The target is a DUF327 domain-containing protein from Thermoanaerobacteraceae, and the binder is a 92-residue helical minibinder. Everything reported here, structures and outcomes alike, is computed; no assay has tested any of it.

Target sequence: MFAMRVNEVRPSKVVSEMKSEISRTYKVEKKFGETFEKELDRVYKDKLSEILSEIDEAADKLKESLNLQDLLKYKKLVKKFLQEATENMLKYTKKEHVDLRGRKRIYSLVEKVDKELEKLTEEFLKESKKLELLKMIDDIRGLLIDIYS

Starting binder sequence: SQEEAIRRLALAMMEQLAELRQRNPEAFREIFRGASIAAIRRMKREFERFFRNPTLEGLRALKRANPRAFRRAADYIGGDLDADAREVLAQV

Computed backbone of the complex, before any changes:
């Protein structure tokens, strides 16, 4: 049988200490989660930046040589960048908190890069003017920067 | 009690790691040096699991998830832990 006494114990102090600890616990866990989110974003951006540097090197070689082997290496690196960008965006999806606008933007840019790569390949095989090929490579880089940002 | 010390350790670890990032972001980056995004995400989940149910077994599981990151984190925050929490950490 539960017995109640109005002034027997100080349950409000015990409850207050428990509520304060629960509040601190929630704040700490939230701040910790935000800290890890920032680290994940940094690692994501570092990985994309590293691939972009490889792309720049391959683009420079392709611009100089204009040969098929350099084109294929350049395209492979660009596709690696696109895969990294999209794979990690999908990993950030929570059950009901999907950033549909940000994901649509990234996928739209990825699709455009794929199309520009196809156009670059077609113009390369048609032996189009060097200046046109150089502009297409620069345009692709601009799209990659938009994905990175 | 040991149970209370483990709860204090869990709270202190989260607090001190978040504080570490504020005061020394490069040290915080070193904790996860070389880790993949998946590995960092797994470590976050294991920390949250331990924090929500702080047991010695949970602390050992957290260490097993990424022993290198766990050791680096412990090295950076160990001086800021109370004696009971440090003793619990020494058990794993």

The site lies on helices of the target. One stretch, from R24 to K47, presents a hydrophobic stripe (V28, F32, F36, L40, V43, Y44) flanked by charged residues such as R24, E29, K31, E37 and E39. A second stretch, around E84 to K91, lies alongside. The binder covers the site mainly with helices 1 and 3, while F28, R29 and F32 of helix 2 add contacts near the target's F36, E39 and R42.

## E48R

Adding E48R to the binder is predicted to make binding much weaker. E48 sits on helix 3 and makes only marginal contact with the target's E29. With R48, the modelled complex no longer settles into a dependable arrangement, so there are no new contacts to interpret. Opposite charges might have been expected to suit R48 and E29, and the contacts do not explain the loss. The parent sequence is kept.

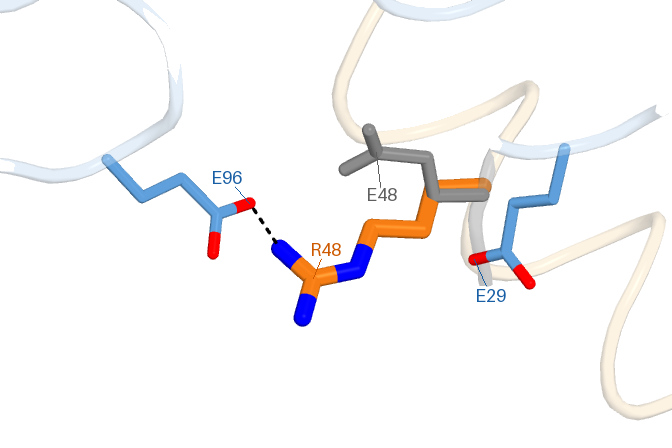
Close-up of E48R, with the old side chain gray, the new one orange and the target's E29 and E96 blue. In every panel, a dashed line is a polar contact in that particular model; the text goes by what most predictions agree on, which may be fewer bonds.

## M43F

For M43F, predicted binding to the target is higher. In the parent sequence, M43 on helix 3 only grazes the target's F36; F43 packs firmly against it. The likely reason is that a phenylalanine offers an aromatic surface to another aromatic ring. Elsewhere, the binder's A18 gains packing on F32 and a backbone H-bond to T35, while I37 loses contact with K47 and K44 loses contact with G33. The mutant becomes the parent sequence.

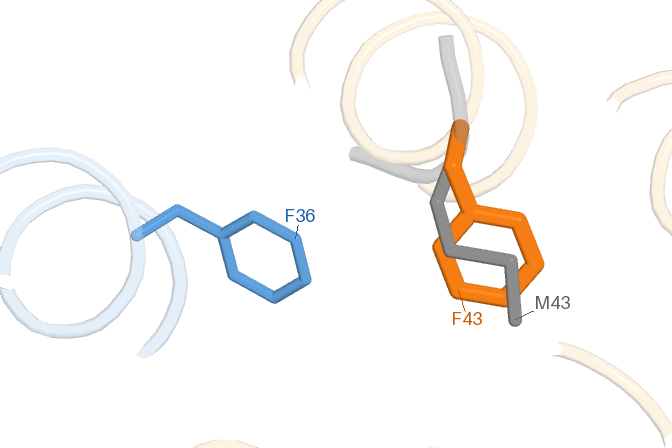
Close-up of M43F beside the target's F36.

## I37Y and R41W

Following I37Y and R41W, both on helix 3, the binder–target complex shows improved predicted binding. I37 packs on the target's V43, Y44 and N88; Y37 keeps Y44 and N88, gives up V43, and reaches L40 and Y92. R41 packs only on L40, whereas W41 also packs on Y92 and forms an H-bond to its backbone. Larger aromatic side chains probably suit this mixed surface, but the two mutations arrive together and their shares cannot be separated. Both are carried forward.

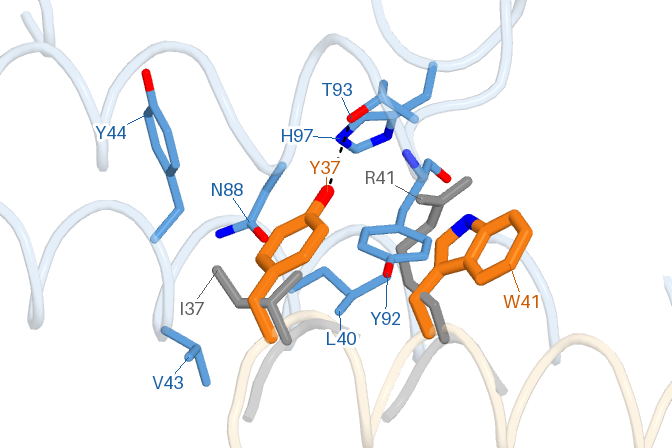
Close-up of I37Y and R41W, with the target's L40, V43, Y44, N88, Y92, T93 and H97.

## M14A and K44H

As I read the predictions, M14A with K44H is a large loss for binding. On helix 1, M14 packs on the target's V28, E29 and F32, but the shorter A14 retains only F32. On helix 3, H44 keeps the lysine's contact with F36 and adds F32. The binder's L11 also loses R24, and A18 loses both F32 and its backbone H-bond to T35. Lost side-chain bulk at position 14 is a plausible cause, though the pairing leaves this unproven. The parent sequence stands.

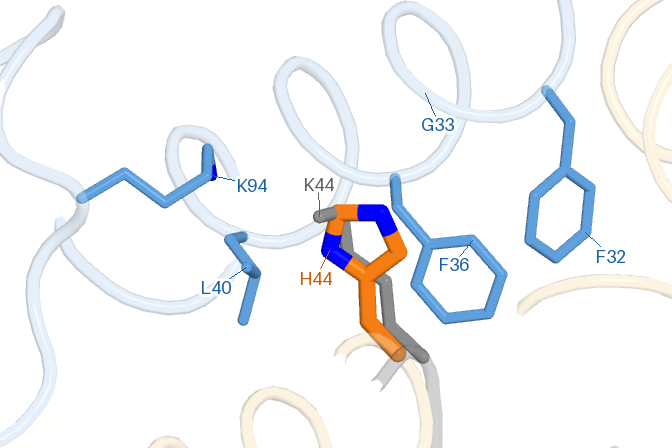
Close-up of K44H, with the target's F32, G33, F36, L40 and K94.

## I40V and E48M

If I40V and E48M go ahead together, the parent sequence is expected to be matched as a binder of the target. Both positions are on helix 3. V40 preserves the packing of I40 on the target's F36 and L40, as might be expected of a similar, slightly smaller hydrophobic residue. E48 packs on F32, and M48 keeps that contact while adding E29. The extra contact brings no predicted benefit, and the parent sequence is retained.

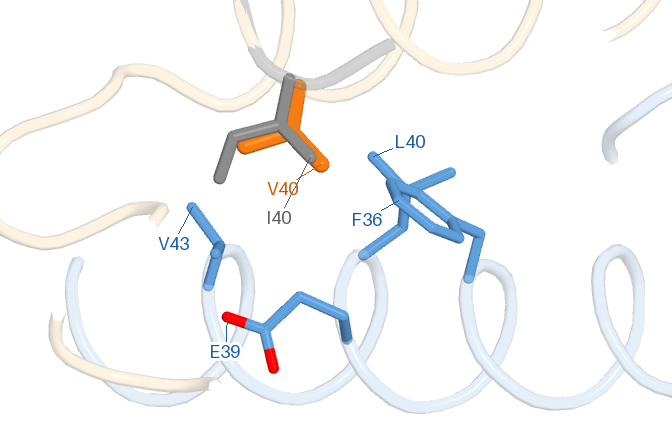
Close-up of I40V, with the target's F36, E39, L40 and V43.

## R21I

Adding R21I to the binder is predicted to make binding tighter. On helix 1, R21 packs on the target's T35, K38 and E39 and forms a salt bridge with E39, but it also sits near the like-charged R42. I21 gives up the salt bridge and K38, keeps T35 and E39, and gains F36. The binder shifts in its modelled pose: F28 exchanges T35 for L40 and V43, and R29 exchanges R42 for V43, while A18 loses its backbone H-bond to T35. Greater hydrophobic contact probably outweighs the lost charge pair. The mutant becomes the parent sequence.

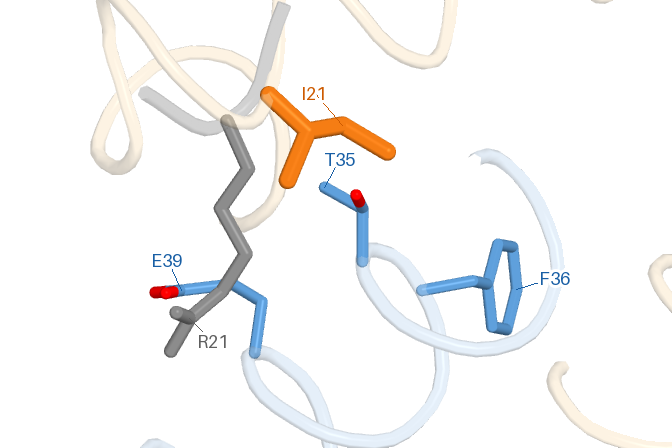
Close-up of R21I, with the old binder laid onto the new pose and the target's T35, F36 and E39 shown.

## Y37S

For Y37S, predicted binding to the target is lower. Y37 on helix 3 packs on the target's L40, Y44, E87 and N88 and forms an H-bond to E84. S37 keeps the H-bond but none of the packing. The neighboring W41 also loses packing on E37 and L90 and its H-bond to N88, while A35 gains a backbone H-bond to K47. Serine is probably too small to fill the tyrosine's place, even with its polar contact intact. The parent sequence is kept.

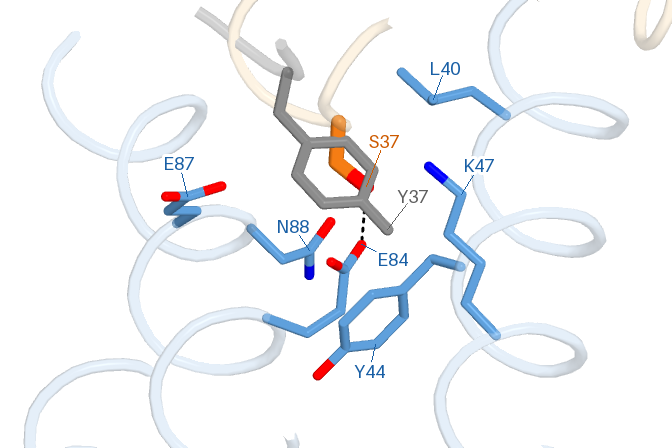
Close-up of Y37S, with the target's L40, Y44, K47, E84, E87 and N88.

## E15R and E48M

Following E15R and E48M, the binder–target complex shows severely impaired predicted binding. On helix 1, E15 forms a salt bridge with the target's R24 and packs on V28; R15 keeps only V28. On helix 3, E48 has slight contact with E29, F32 and G33, whereas M48 packs on E29 and F32. The binder's L11 loses R24, and Y37 and W41 lose their H-bonds to E84 and N88. Replacing R24's acidic partner with a basic residue is unfavorable chemistry, but this pair alone cannot assign the loss. Neither mutation is adopted.

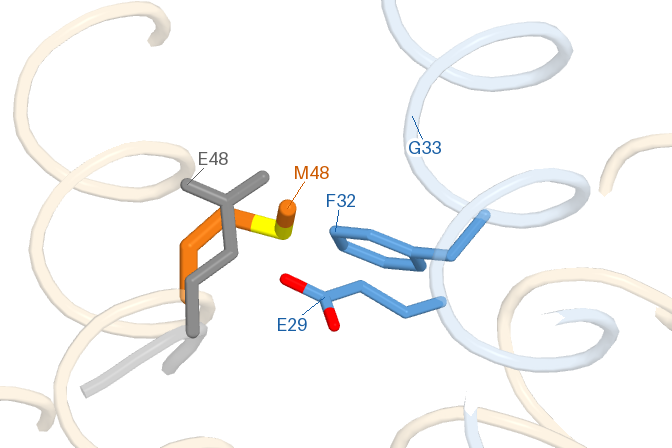
Close-up of E48M from the double mutant, with the target's E29, F32 and G33.

## E48M

As I read the predictions, E48M on its own is a large loss for binding. M48 again replaces slight contacts with packing on the target's E29 and F32, while the binder's W41 loses L90 and K91. The single mutation is therefore enough for a severe loss without E15R. Yet the earlier pairing with I40V, made before R21I, was neutral. The effect seems to depend on the surrounding sequence, and the local contacts do not explain why. The parent sequence remains in place.

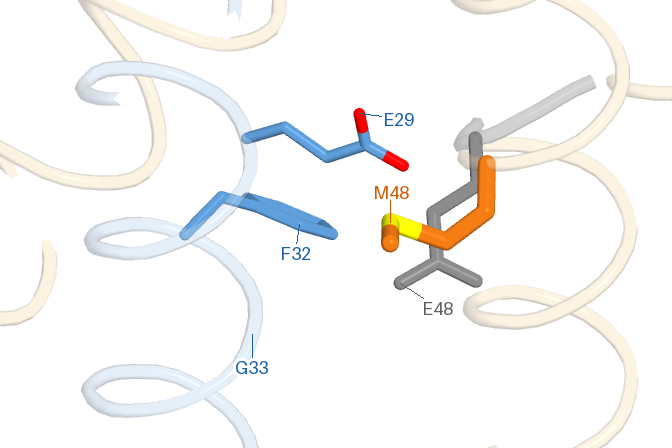
Close-up of E48M as a single mutation, with the target's E29, F32 and G33.

## G58N

If G58N goes ahead, the parent sequence is expected to be matched as a binder of the target. Position 58 is on helix 4, and neither glycine nor asparagine makes a lasting contact with the target. The distance from the interface probably accounts for the neutral result. The mutation is not carried forward.

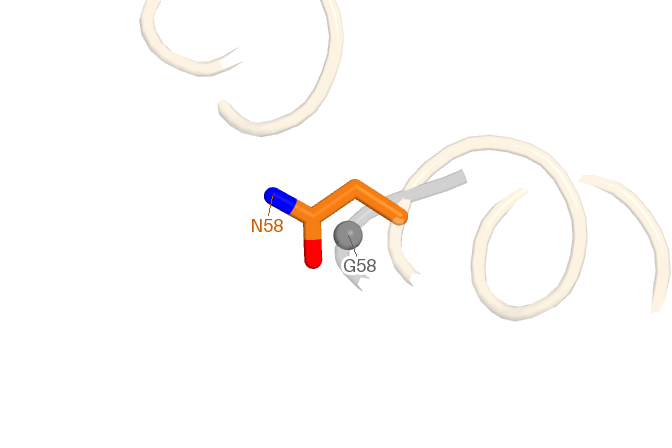
Close-up of G58N, with no target residue near enough to be drawn.

## E26G and R52E

Adding E26G and R52E to the binder is predicted to make binding weaker. E26 on helix 2 has no stable target contact, and neither does G26. R52 on helix 3 packs on the target's E29 and forms a salt bridge with it; E52 still packs there, now with like charges close together, and forms a salt bridge with K95 instead. Y37 and W41 also lose their H-bonds to E84 and N88. The charge clash at E29 is a likely contributor, although E26G is not tested separately. The parent sequence is retained.

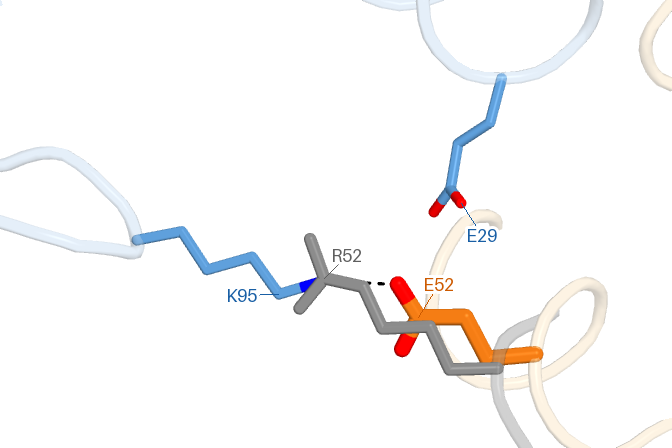
Close-up of R52E, with the target's E29 and K95.

## W41R and F51R

For W41R and F51R, both on helix 3, predicted binding to the target is lower. W41 packs on the target's E37, L40, L90 and K91 and forms an H-bond to N88. R41 keeps L40 and the H-bond and gains a salt bridge with E37, but loses L90 and K91. F51 packs on T25, V28 and E29; R51 loses V28 and forms a salt bridge with E29, while the binder's R52 loses both its packing and its salt bridge there. L11 loses R24, and K44 gains F32. New charge pairs probably do not repay the lost aromatic packing, but the shares are unresolved. The parent sequence stands.

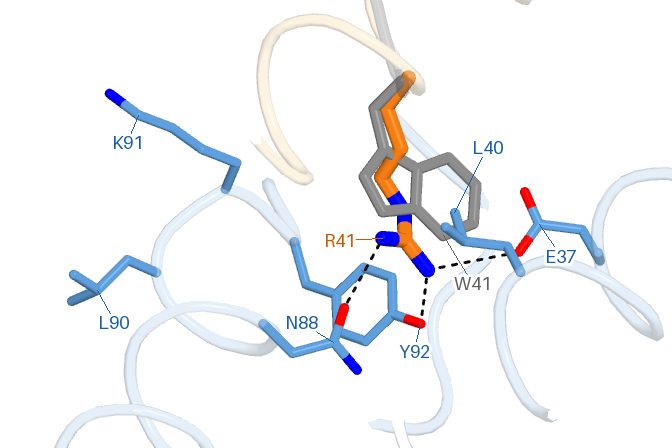
Close-up of W41R, with the target's E37, L40, N88, L90, K91 and Y92.

## A65V

Following A65V, the binder–target complex shows unchanged predicted binding. This helix 4 position has no stable target contact with either side chain, so a small increase in hydrophobic size has nothing at the interface to act on. The parent sequence is kept.

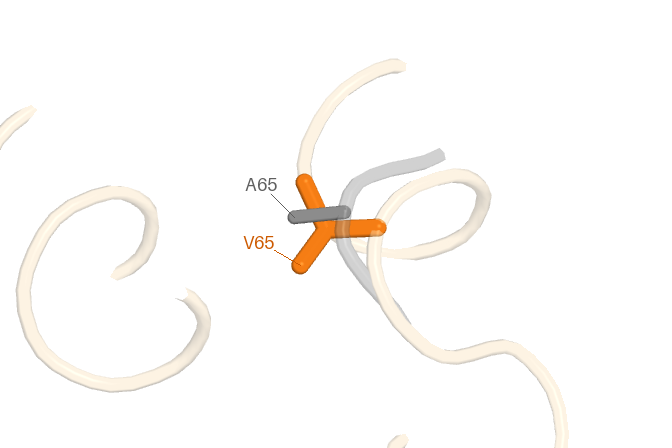
Close-up of A65V, with no target residue near enough to be drawn.

## E15W and Y37W

As I read the predictions, E15W with Y37W is a loss for binding. W15 gives up the salt bridge with the target's R24, keeps V28 and adds K31. W37 retains every contact of Y37, including the H-bond to E84, and adds V43. The binder's E19 also gains a salt bridge with K31. More contacts therefore do not bring better predicted binding, and these contacts do not show which tryptophan is responsible. Neither is adopted.

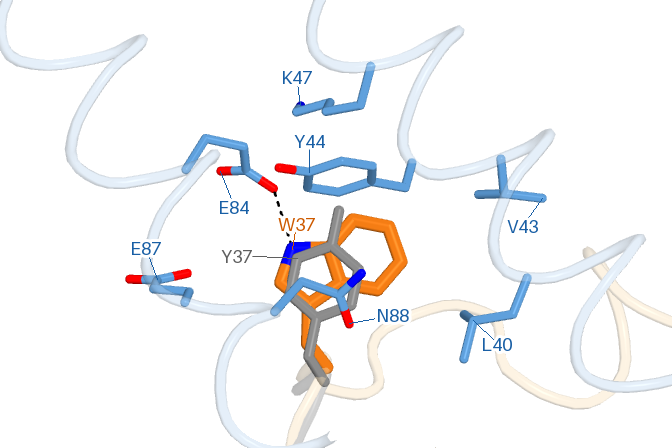
Close-up of Y37W, with the target's L40, V43, Y44, K47, E84, E87 and N88.

## K44V

If K44V goes ahead, the parent sequence is expected to be the better binder of the target. K44 on helix 3 packs on the target's F36 and E37 and forms a salt bridge with E37. V44 keeps F36 and gains F32 but loses E37 entirely. The missing charge pair is the likely reason, since hydrophobic contact is not reduced. The parent sequence remains in place.

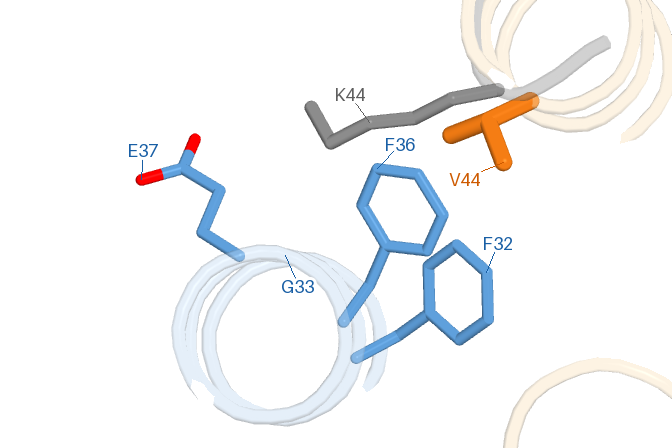
Close-up of K44V, with the target's F32, G33, F36 and E37.

## E15M

Adding E15M to the binder is predicted to make binding no different. M15 keeps the packing on the target's V28 but loses the salt bridge with R24. The binder's L11 also loses R24, while K44 gains G33. Methionine's hydrophobic contact may compensate for the missing charge pair, which therefore does not appear essential. The mutation is not carried forward.

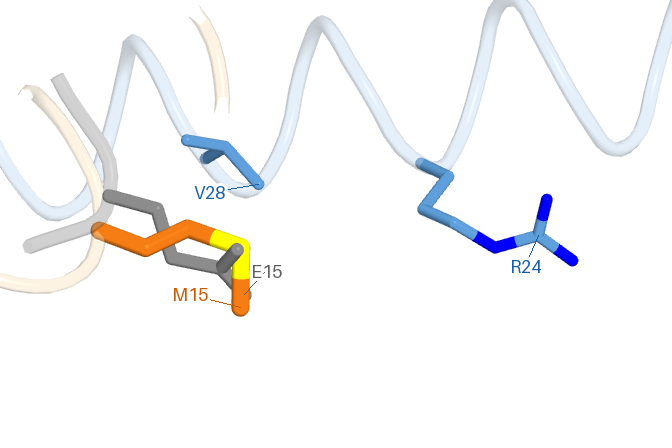
Close-up of E15M, with the target's R24 and V28.

## M14D

For M14D, predicted binding to the target is much lower. D14 forms an H-bond to the backbone of the target's F32 but loses M14's packing on V28, E29 and F32. The pose shifts: E15 loses R24 and V28, and L11 loses V28, while W41 gains F36 and K44 gains G33. A charged side chain is probably a poor replacement for methionine on this hydrophobic patch. The parent sequence is retained.

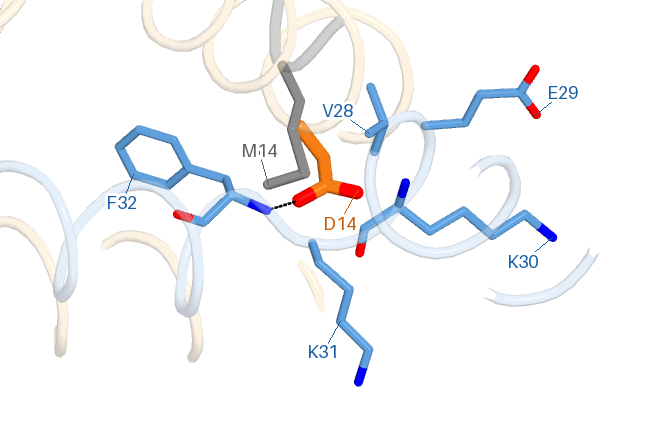
Close-up of M14D, with the target's V28, E29, K30, K31 and F32.

## The best sequence and what the target favors

The best design carries R21I, I37Y, R41W and M43F, and its predicted binding is far better than that of the starting sequence.

Final binder sequence: SQEEAIRRLALAMMEQLAELIQRNPEAFREIFRGASYAAIWRFKREFERFFRNPTLEGLRALKRANPRAFRRAADYIGGDLDADAREVLAQV

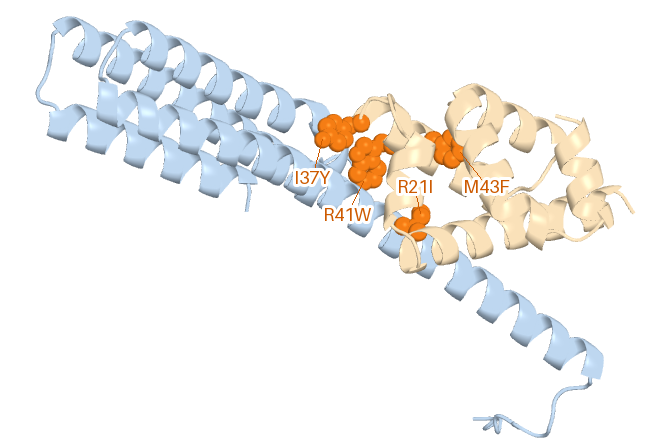
The whole final complex, with the target pale blue, the binder pale orange and the side chains that differ from the start shown as orange spheres.

The predictions favor a binder that covers the target's V28–F32–F36–L40 stripe with hydrophobic side chains and meets the charges at its edges. Position 14 needs a sizeable hydrophobic residue: aspartate is strongly disfavored, and alanine fares badly in a pair. Isoleucine at 21 and phenylalanine at 43 both improve contact with F36.

Position 37 favors tyrosine over serine, combining packing with an H-bond to E84. Tryptophan at 41 complements it by bridging L40 and the second stretch near N88 and L90, though its own contribution is never isolated. Bigger is not always better, as the pair of tryptophans at 15 and 37 shows.

Among the charged positions, K44 is best kept to pair with E37. R52 suits E29, and reversing its charge is unfavorable in a pair. E15 can pair with R24, but methionine serves equally well. E48 is best left alone: arginine is strongly disfavored, and methionine ranges from neutral to severely harmful depending on context. Helix 4 positions 58 and 65 tolerate the changes tried but offer no gain. Above all, the predictions caution against trading well-placed packing for a lone polar contact, or judging a mutation by its number of contacts.